User: What is the target, and where does the antibody sit on it? These are the sequences.

Target: MAFAFPSFFHAVSSFFQAQEKIPCFHCDEKMKKNNALMAVFNGESHPVCCHGCLAVLQTIERNGLVSQYLLTKVPASESAGSV

Starting antibody Fv: VH: EVQLVQSGAEVKKPGESLKISCKGSGYSFTRDAIGWVRQMPGKGLEWMGYIKPDNSDTRYSEKFKVQVTISADKSISTAYLQWSSLKASDTAMYYCARQLGVGGLSGFLYVWGQGTLVTVSS VL: DIVMTQTPLSLSVTPGQPASISCRSSQSLLNENDIQELHWYLQKPGQSPQLLIYEGSQRFSGVPDRFSGSGSGTDFTLKISRVEAEDVGVYYCMQSLQRPLTFGQGTKVEIK

Predicted complex (target, then binder):
Amino acid sequence: MAFAFPSFFHAVSSFFQAQEKIPCFHCDEKMKKNNALMAVFNGESHPVCCHGCLAVLQTIERNGLVSQYLLTKVPASESAGSV
Amino acid sequence: EVQLVQSGAEVKKPGESLKISCKGSGYSFTRDAIGWVRQMPGKGLEWMGYIKPDNSDTRYSEKFKVQVTISADKSISTAYLQWSSLKASDTAMYYCARQLGVGGLSGFLYVWGQGTLVTVSS
Amino acid sequence: DIVMTQTPLSLSVTPGQPASISCRSSQSLLNENDIQELHWYLQKPGQSPQLLIYEGSQRFSGVPDRFSGSGSGTDFTLKISRVEAEDVGVYYCMQSLQRPLTFGQGTKVEIK
Repeated sequence: MAFAFPSFFHAVSSFFQAQEKIPCFHCDEKMKKNNALMAVFNGESHPVCCHGCLAVLQTIERNGLVSQYLLTKVPASESAGSV
Repeated sequence: EVQLVQSGAEVKKPGESLKISCKGSGYSFTRDAIGWVRQMPGKGLEWMGYIKPDNSDTRYSEKFKVQVTISADKSISTAYLQWSSLKASDTAMYYCARQLGVGGLSGFLYVWGQGTLVTVSS
Repeated sequence: DIVMTQTPLSLSVTPGQPASISCRSSQSLLNENDIQELHWYLQKPGQSPQLLIYEGSQRFSGVPDRFSGSGSGTDFTLKISRVEAEDVGVYYCMQSLQRPLTFGQGTKVEIK
């Protein structure tokens, strides 16, 4: 069994990444990681910025709209030719 | 943190035009529809319509579709509600809100602006 | 248009006592996925409306658990198990099954 600890440099980098803002899965708002709410959506846990975005994702999944929703997150260059 | 910031209160005369705004900040503006809700003084809430800013898909309550224009400029994350000729009966509070709208689902309003009071009197 | 009728239109409640608000729709609000497209809002004095309950019974995150929604089809109820001073305001039901979205006429809740 390999034992691996991050080096001091990696430990410092990991600390700074824990302070880094991450995007909300629904609205892309940047937020501190420790302020994020976690939404289960499409079998995975995703960070969201607020209770509104949490409720939206839950509602989309309950109404069977996951596939349509995920298409709205595809960059425009990849979704050209359909809406 | 919010959100939707609406333009300031307006005092107008009948026959004047008006365009009020709803600026989104701190989120990807095209992720949701923006709905508009009227509240006349001392009255309840009335849904006026919405716009999906990513493609400008706009739907109106029949009551309002010839009275107002809903529009958006996604490059500045702003939705608009606009009258070409105000009437005294347009005196009301107007709210914008982020509205769920995916596929054919028209959903609830979950983040509200602070409201814009429009007063129309001679 | 789907007509939403709330009863009562006004309610005066002793602090700590329960309150119950009825909402009736002119047609069923059940969608094709068996979800009730009925939502509850609170407008506190001088404030914008805020979402309390969505899809009949789903408590919006951060809303106290003394608020609960129930009902199906055409008859829905919002309950407050123990009314507090911060609960005063006007409560609205709203349907999202079809456009135009329509609200009930509101129920004003006061502390006596």

Model: The target is a putative metal-binding domain-containing protein from Undibacterium, or possibly one domain of it. The site combines a largely helical surface, from His51 to Lys73, with a loop and strand running from His26 to Lys30.

Antibody residues carry H: for the heavy chain or L: for the light chain and are numbered sequentially along each, while residues without a prefix belong to the target. Every structure and binding effect here is a computer prediction, not a measurement.

User: What does H:p.Leu100Pro do in CDR-H3?

Model: It is predicted to strengthen binding, and this variant becomes the running best. H:Leu100 lies against target Val56, Thr59 and Ile60, whereas proline reaches only Val56. H:Leu105 also loses touch with target Asn63, so the contacts do not explain the gain. Proline restricts the backbone and might steady a loop that has a flexible glycine next door.

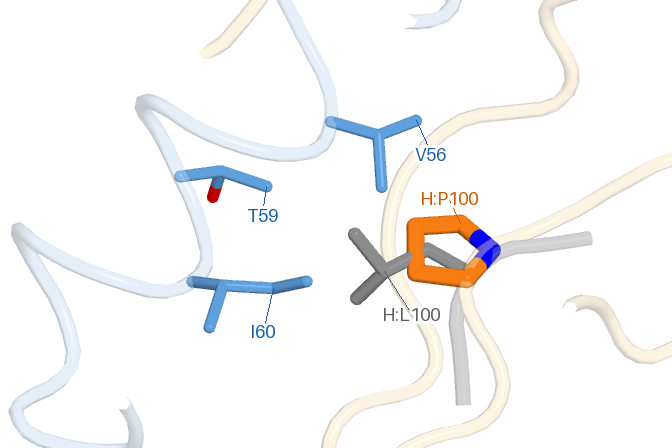
H:p.Leu100Pro beside target Val56, Thr59 and Ile60, with the old side chain in gray, the new one in orange and target residues in blue. Throughout, dashed lines are the polar contacts of just the one model drawn; some don't hold up in repeat predictions, and the text doesn't count them.

User: How about L:p.Gln36Asn in CDR-L1?

Model: Predicted binding is about the same, so the running best stands. The mutation shortens an amide side chain, and neither version makes steady contact with the target. Elsewhere, H:Arg31 loses its hydrogen bond to the backbone of target Thr72, at no evident cost.

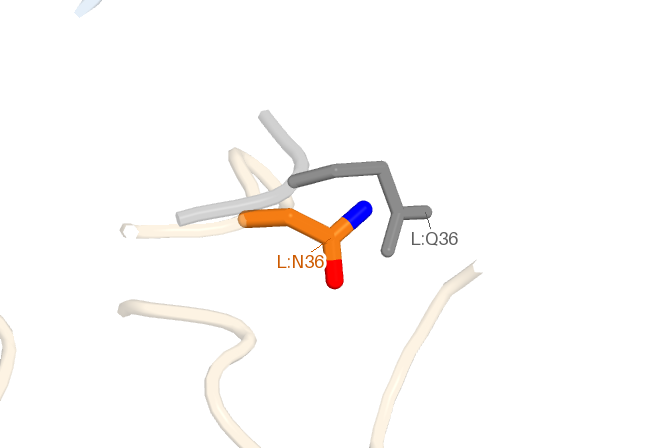
Close-up of H:L-chain partner mutation L:p.Gln36Asn, with no target residue near enough to draw.

User: And L:p.Phe60Leu in CDR-L2?

Model: This mutation is predicted to be helpful and is carried forward. The phenylalanine ring rests against target His51, Gly52 and Ala55, while leucine touches only His51. H:Arg31 also stops leaning on target Lys73. A smaller hydrophobic side chain may fit more comfortably at this end of the helix, though the contacts alone give no clear reason.

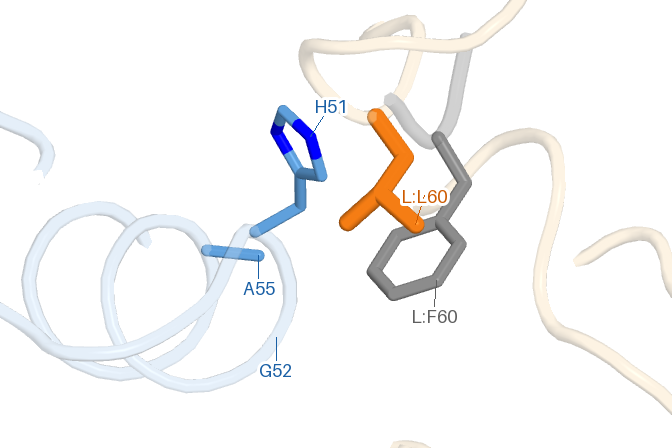
L:p.Phe60Leu with target His51, Gly52 and Ala55.

User: What happens with H:p.Ser106Ile?

Model: It is predicted to be harmless but brings no gain, so it is not kept. Although the position is in CDR-H3, neither serine nor isoleucine engages the target steadily. The added hydrophobic surface seems to find no partner there.

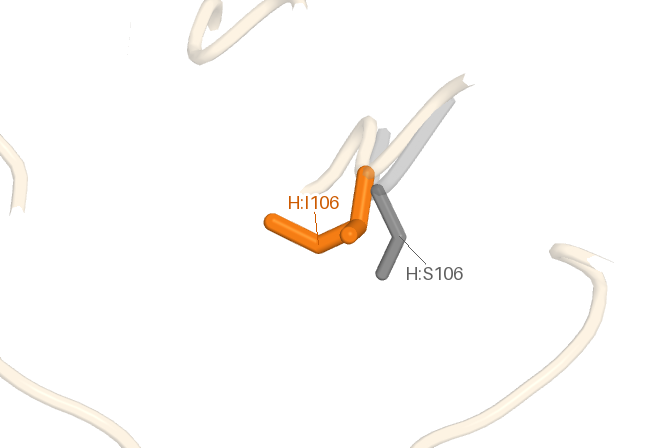
H:p.Ser106Ile, with no target residue close enough to show.

User: What about the pair H:p.Pro100Leu/H:p.Gly101Val?

Model: Together they are predicted to strengthen binding, giving a new running best. Back as leucine, H:100 trades proline's contact with target Val56 for Thr59 and Ile60. H:Val101, like the glycine it replaces, has no steady target contact. Around them, H:Arg31 and H:Arg98 gain contact with target Cys27, H:Val102 exchanges Gln68 for Leu65, and L:Glu55 loses a hydrogen bond to Thr59.

Valine allows fewer backbone shapes than glycine, so it may steady the loop while leucine reaches the hydrophobic face of the helix. That would fit proline being favored over leucine when glycine is the neighbor. The mutations come together, however, so neither can take sole credit.

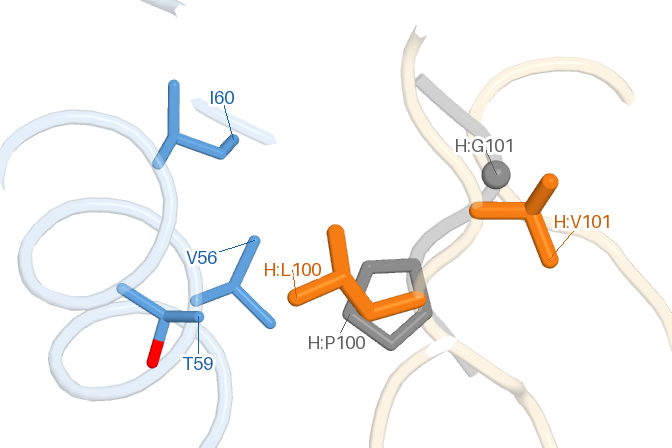
H:p.Pro100Leu/H:p.Gly101Val with target Val56, Thr59 and Ile60.

User: How does H:p.Arg98Glu/H:p.Leu105His fare?

Model: This variant is predicted to weaken binding greatly and is dropped. H:Arg98 touches target Cys27 and H:Leu105 nestles against Asn63 and Leu65, but neither replacement holds a steady contact. CDR-H1 is affected too: H:Tyr27 leaves target Cys27 and H:Ser28 lets go of Asp28. New contacts, such as H:Val2 with Cys27 and H:Arg31 with Tyr69, do not compensate.

Reversing a charge near a target segment that includes the acidic Asp28 and Glu29 could be unfavorable, as could offering polar histidine to Leu65. The variant cannot separate these effects.

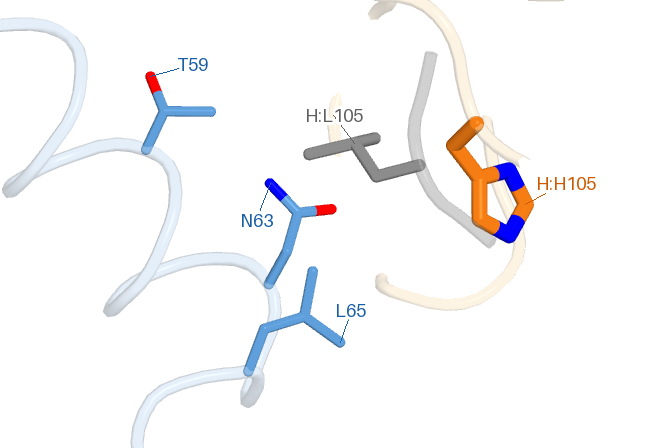
H:p.Leu105His with target Thr59, Asn63 and Leu65.

User: What does H:p.Ser106Ile do now that the loop carries H:Leu100 and H:Val101?

Model: Again the prediction shows little change, and serine stays. Neither side chain has a lasting contact with the target in this version of the loop either.

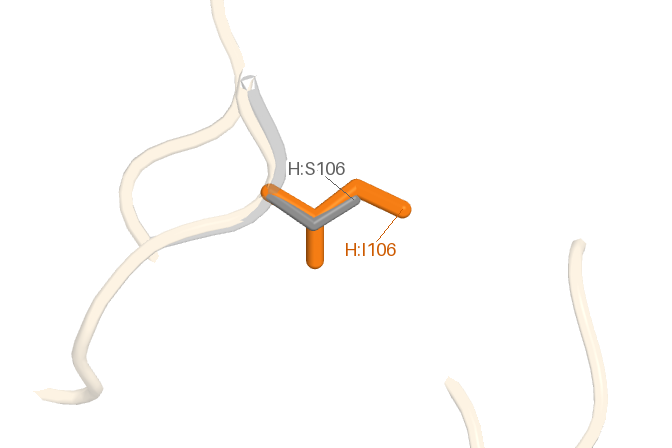
Close-up of H:p.Ser106Ile, with no target residue within drawing range.

User: And H:p.Arg31Ser in CDR-H1?

Model: It is predicted to be harmless, leaving the running best as it is. Arginine forms a salt bridge with target Asp28, hydrogen-bonds to the backbone of His26 and Thr72, and lies along His26, Cys27 and Lys73. Serine keeps only the packing with His26 and Cys27. Nearby, H:Asp32 settles against His26, and H:Ser28 loses its hydrogen bond to Asp28.

Arginine's polar contacts may be worth less than they appear, because water competes for them and its positive charge sits close to that of target Lys73.

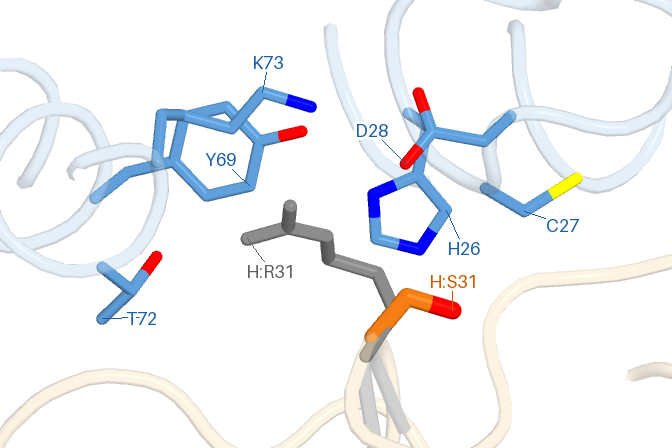
H:p.Arg31Ser with target His26, Cys27, Asp28, Tyr69, Thr72 and Lys73.

User: What is the effect of H:p.Tyr27Asn?

Model: Binding is expected to stay about level, and the mutation is not adopted. Tyrosine rests on target Cys27, whereas the smaller asparagine only grazes Cys27 and Asp28. H:Ser28 shifts its packing from Asp28 to Cys27, and H:Arg98 leaves Cys27. Meanwhile H:Ser25 gains a hydrogen bond to target Glu29 and H:Val2 reaches Cys49, so gains may offset losses.

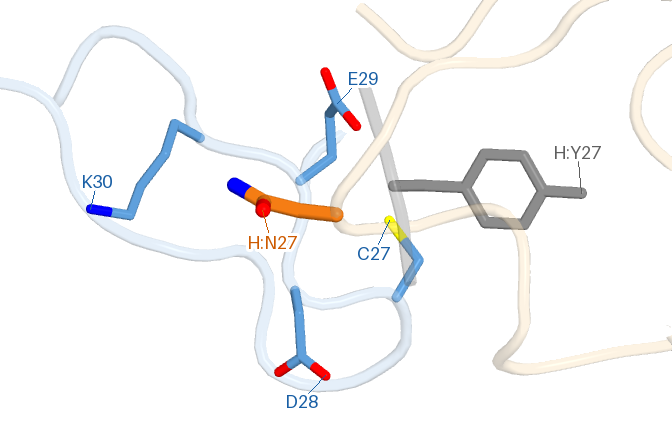
H:p.Tyr27Asn with target Cys27, Asp28, Glu29 and Lys30.

User: What about its neighbor, with H:p.Gly26Arg?

Model: No clear change in binding is predicted, so glycine remains. It just brushes target Glu29 and Lys30, and arginine finds no steady partner despite the nearby acid. H:Tyr27 moves from target Cys27 to Asp28 and Glu29, H:Ser28 loses its hydrogen bonds to Cys27 and Asp28, and H:Ser25 bonds to Glu29. This edge of the interface seems to allow several comparable arrangements.

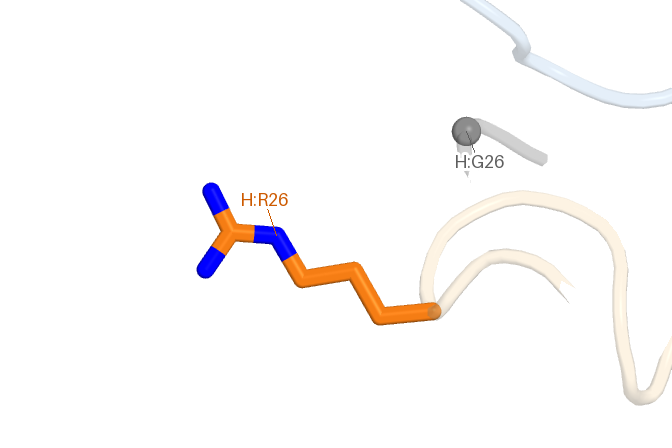
H:p.Gly26Arg, with the old binder laid onto the new pose and no target residue near enough to draw.

User: How does H:p.Asp32Gln/L:p.Glu55Tyr compare with the running best?

Model: The pair is predicted to be very harmful and is discarded. H:Asp32 hydrogen-bonds to target His26, while glutamine merely touches it. L:Glu55 makes a salt bridge with target Arg62, bonds to Asn63 and contacts Thr59; tyrosine retains only the Thr59 contact. Among other shifts, H:Arg31 loses its bond to the His26 backbone.

Each mutation removes a carboxylate from a specific polar partner, which plausibly explains the drop. How much each contributes is unresolved.

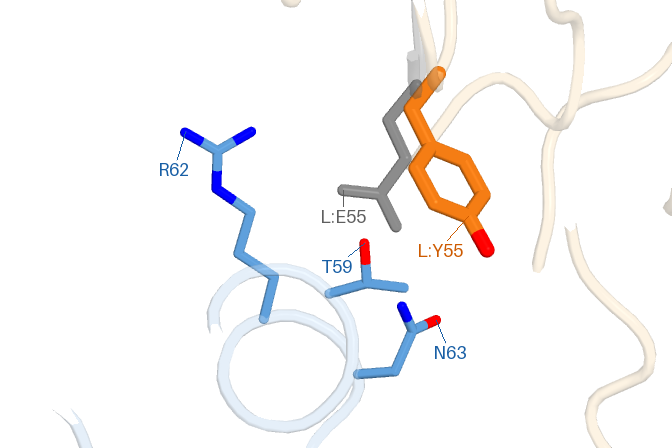
L:p.Glu55Tyr with target Thr59, Arg62 and Asn63.

User: What does H:p.Gly26Ala give?

Model: Alanine is predicted to be neutral and is not carried forward. Glycine's faint contact with target Glu29 and Lys30 disappears. H:Tyr27 trades Cys27 for Lys30, H:Ser28 leaves Asp28 and leans on Cys27, and H:Ser25 bonds to Glu29. As with arginine, the loop appears to adjust without net benefit.

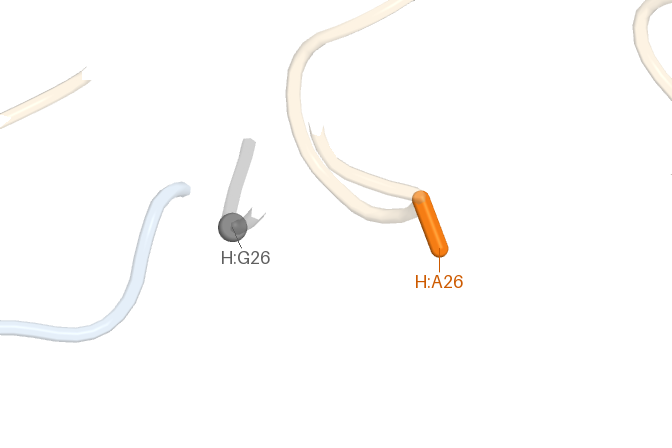
H:p.Gly26Ala, with the old binder overlaid on the new pose and no target residue close enough to show.

User: And H:p.Gly103Glu in CDR-H3?

Model: Modelled binding hardly moves, so the running best is unchanged. Glycine skims target Gln68, and glutamate skims Leu65 without forming a salt bridge. Elsewhere, H:Tyr27 and H:Arg98 lose target Cys27, while H:Val2 gains Cys49 and H:Ser25 gains Glu29. The position is probably peripheral enough to tolerate a charge.

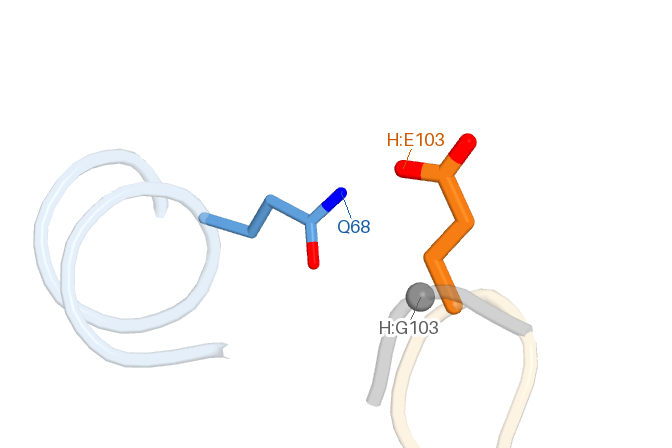
H:p.Gly103Glu with target Gln68.

User: What happens with H:p.Asp57Glu in CDR-H2?

Model: It is predicted to neither strengthen nor weaken binding, and aspartate stays. The mutation keeps the charge and adds a little length, but neither acid makes steady contact with the target.

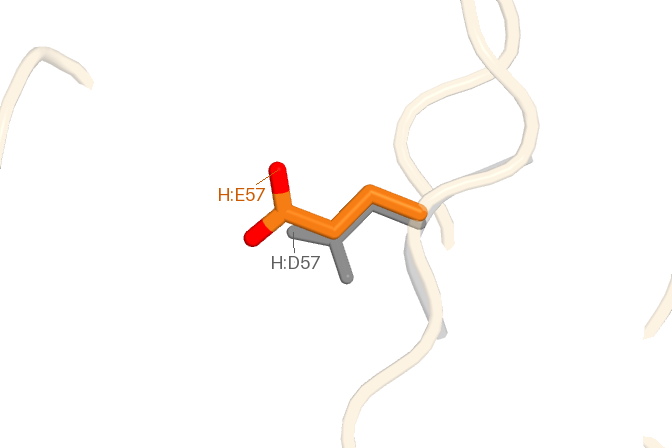
H:p.Asp57Glu, with no target residue near enough to appear.

User: How about H:p.Arg31Val?

Model: Valine is predicted to be harmless, but it does not displace the running best. Like serine, it stays against target His26 and Cys27 while giving up arginine's salt bridge and backbone hydrogen bonds, along with the like-charge pairing with Lys73. H:Ser28 also loses its bond to Asp28, and H:Arg98 its contact with Cys27. Since such different residues perform alike, simple contact with the target loop may suffice here.

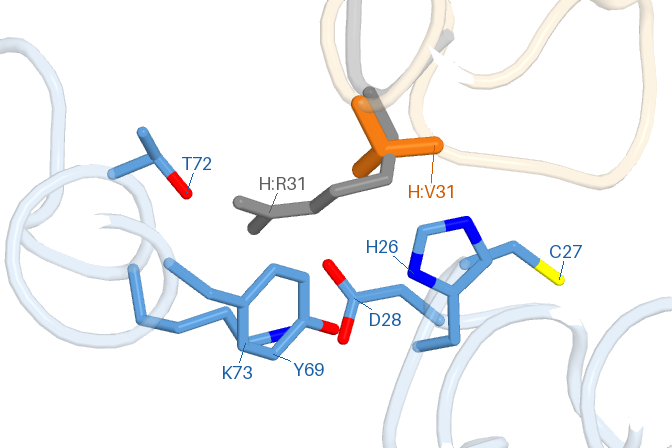
H:p.Arg31Val with target His26, Cys27, Asp28, Tyr69, Thr72 and Lys73.

User: What does the framework mutation L:p.Tyr54Phe do?

Model: Predicted binding is essentially unchanged, and tyrosine is retained. Removing the hydroxyl removes a hydrogen bond to target Gln58, but the ring still covers Ala55 and now rests against Gln58. H:Arg31 also loses contact with Cys27. The hydroxyl appears dispensable.

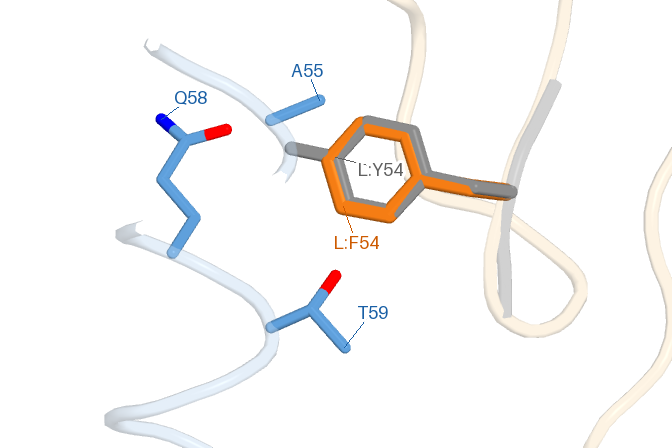
L:p.Tyr54Phe with target Ala55, Gln58 and Thr59.

User: Which variant ranks highest overall?

Model: It is the one that differs from the start by H:p.Gly101Val/L:p.Phe60Leu, with H:100 back at leucine. It is predicted to bind far more strongly than the starting design, and its interface is modelled with confidence.

Its sequence: VH: EVQLVQSGAEVKKPGESLKISCKGSGYSFTRDAIGWVRQMPGKGLEWMGYIKPDNSDTRYSEKFKVQVTISADKSISTAYLQWSSLKASDTAMYYCARQLVVGGLSGFLYVWGQGTLVTVSS VL: DIVMTQTPLSLSVTPGQPASISCRSSQSLLNENDIQELHWYLQKPGQSPQLLIYEGSQRLSGVPDRFSGSGSGTDFTLKISRVEAEDVGVYYCMQSLQRPLTFGQGTKVEIK

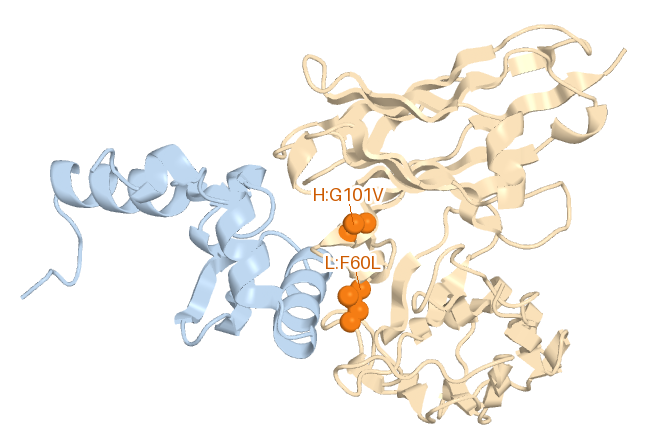
The whole final complex, with the target in pale blue, the binder in pale orange and side chains that differ from the start as orange spheres.

User: What does this target want from a binder?

Model: The predictions favor a hydrophobic CDR-H3 against the helical surface. H:Leu100, H:Val102, H:Leu105 and H:Phe108 cover a patch that includes target Val56, Thr59, Ile60 and Leu65, and H:Tyr110 links it to His26. Of these, H:102, H:108 and H:110 are never varied, so their roles rest on modelled contacts alone. The preferred loop pairs H:Leu100 with H:Val101, perhaps for its shape, and leucine is favored over phenylalanine at L:60, beside target His51.

Around that patch, the favored design has L:Glu55 facing target Arg62 and Asn63, H:Asp32 facing His26, and H:Arg98 beside Cys27. The substitutions at H:26, H:27, H:31, H:103 and L:54 are tolerated without predicted gain, as are those at the noncontacting H:57, H:106 and L:36.

The predictions argue against swapping both acids at H:32 and L:55 for larger neutral residues, and against combining a charge reversal at H:98 with a polar residue at H:105. Because those mutations come in pairs, the cautious choice is to keep both acids, the arginine and the leucine.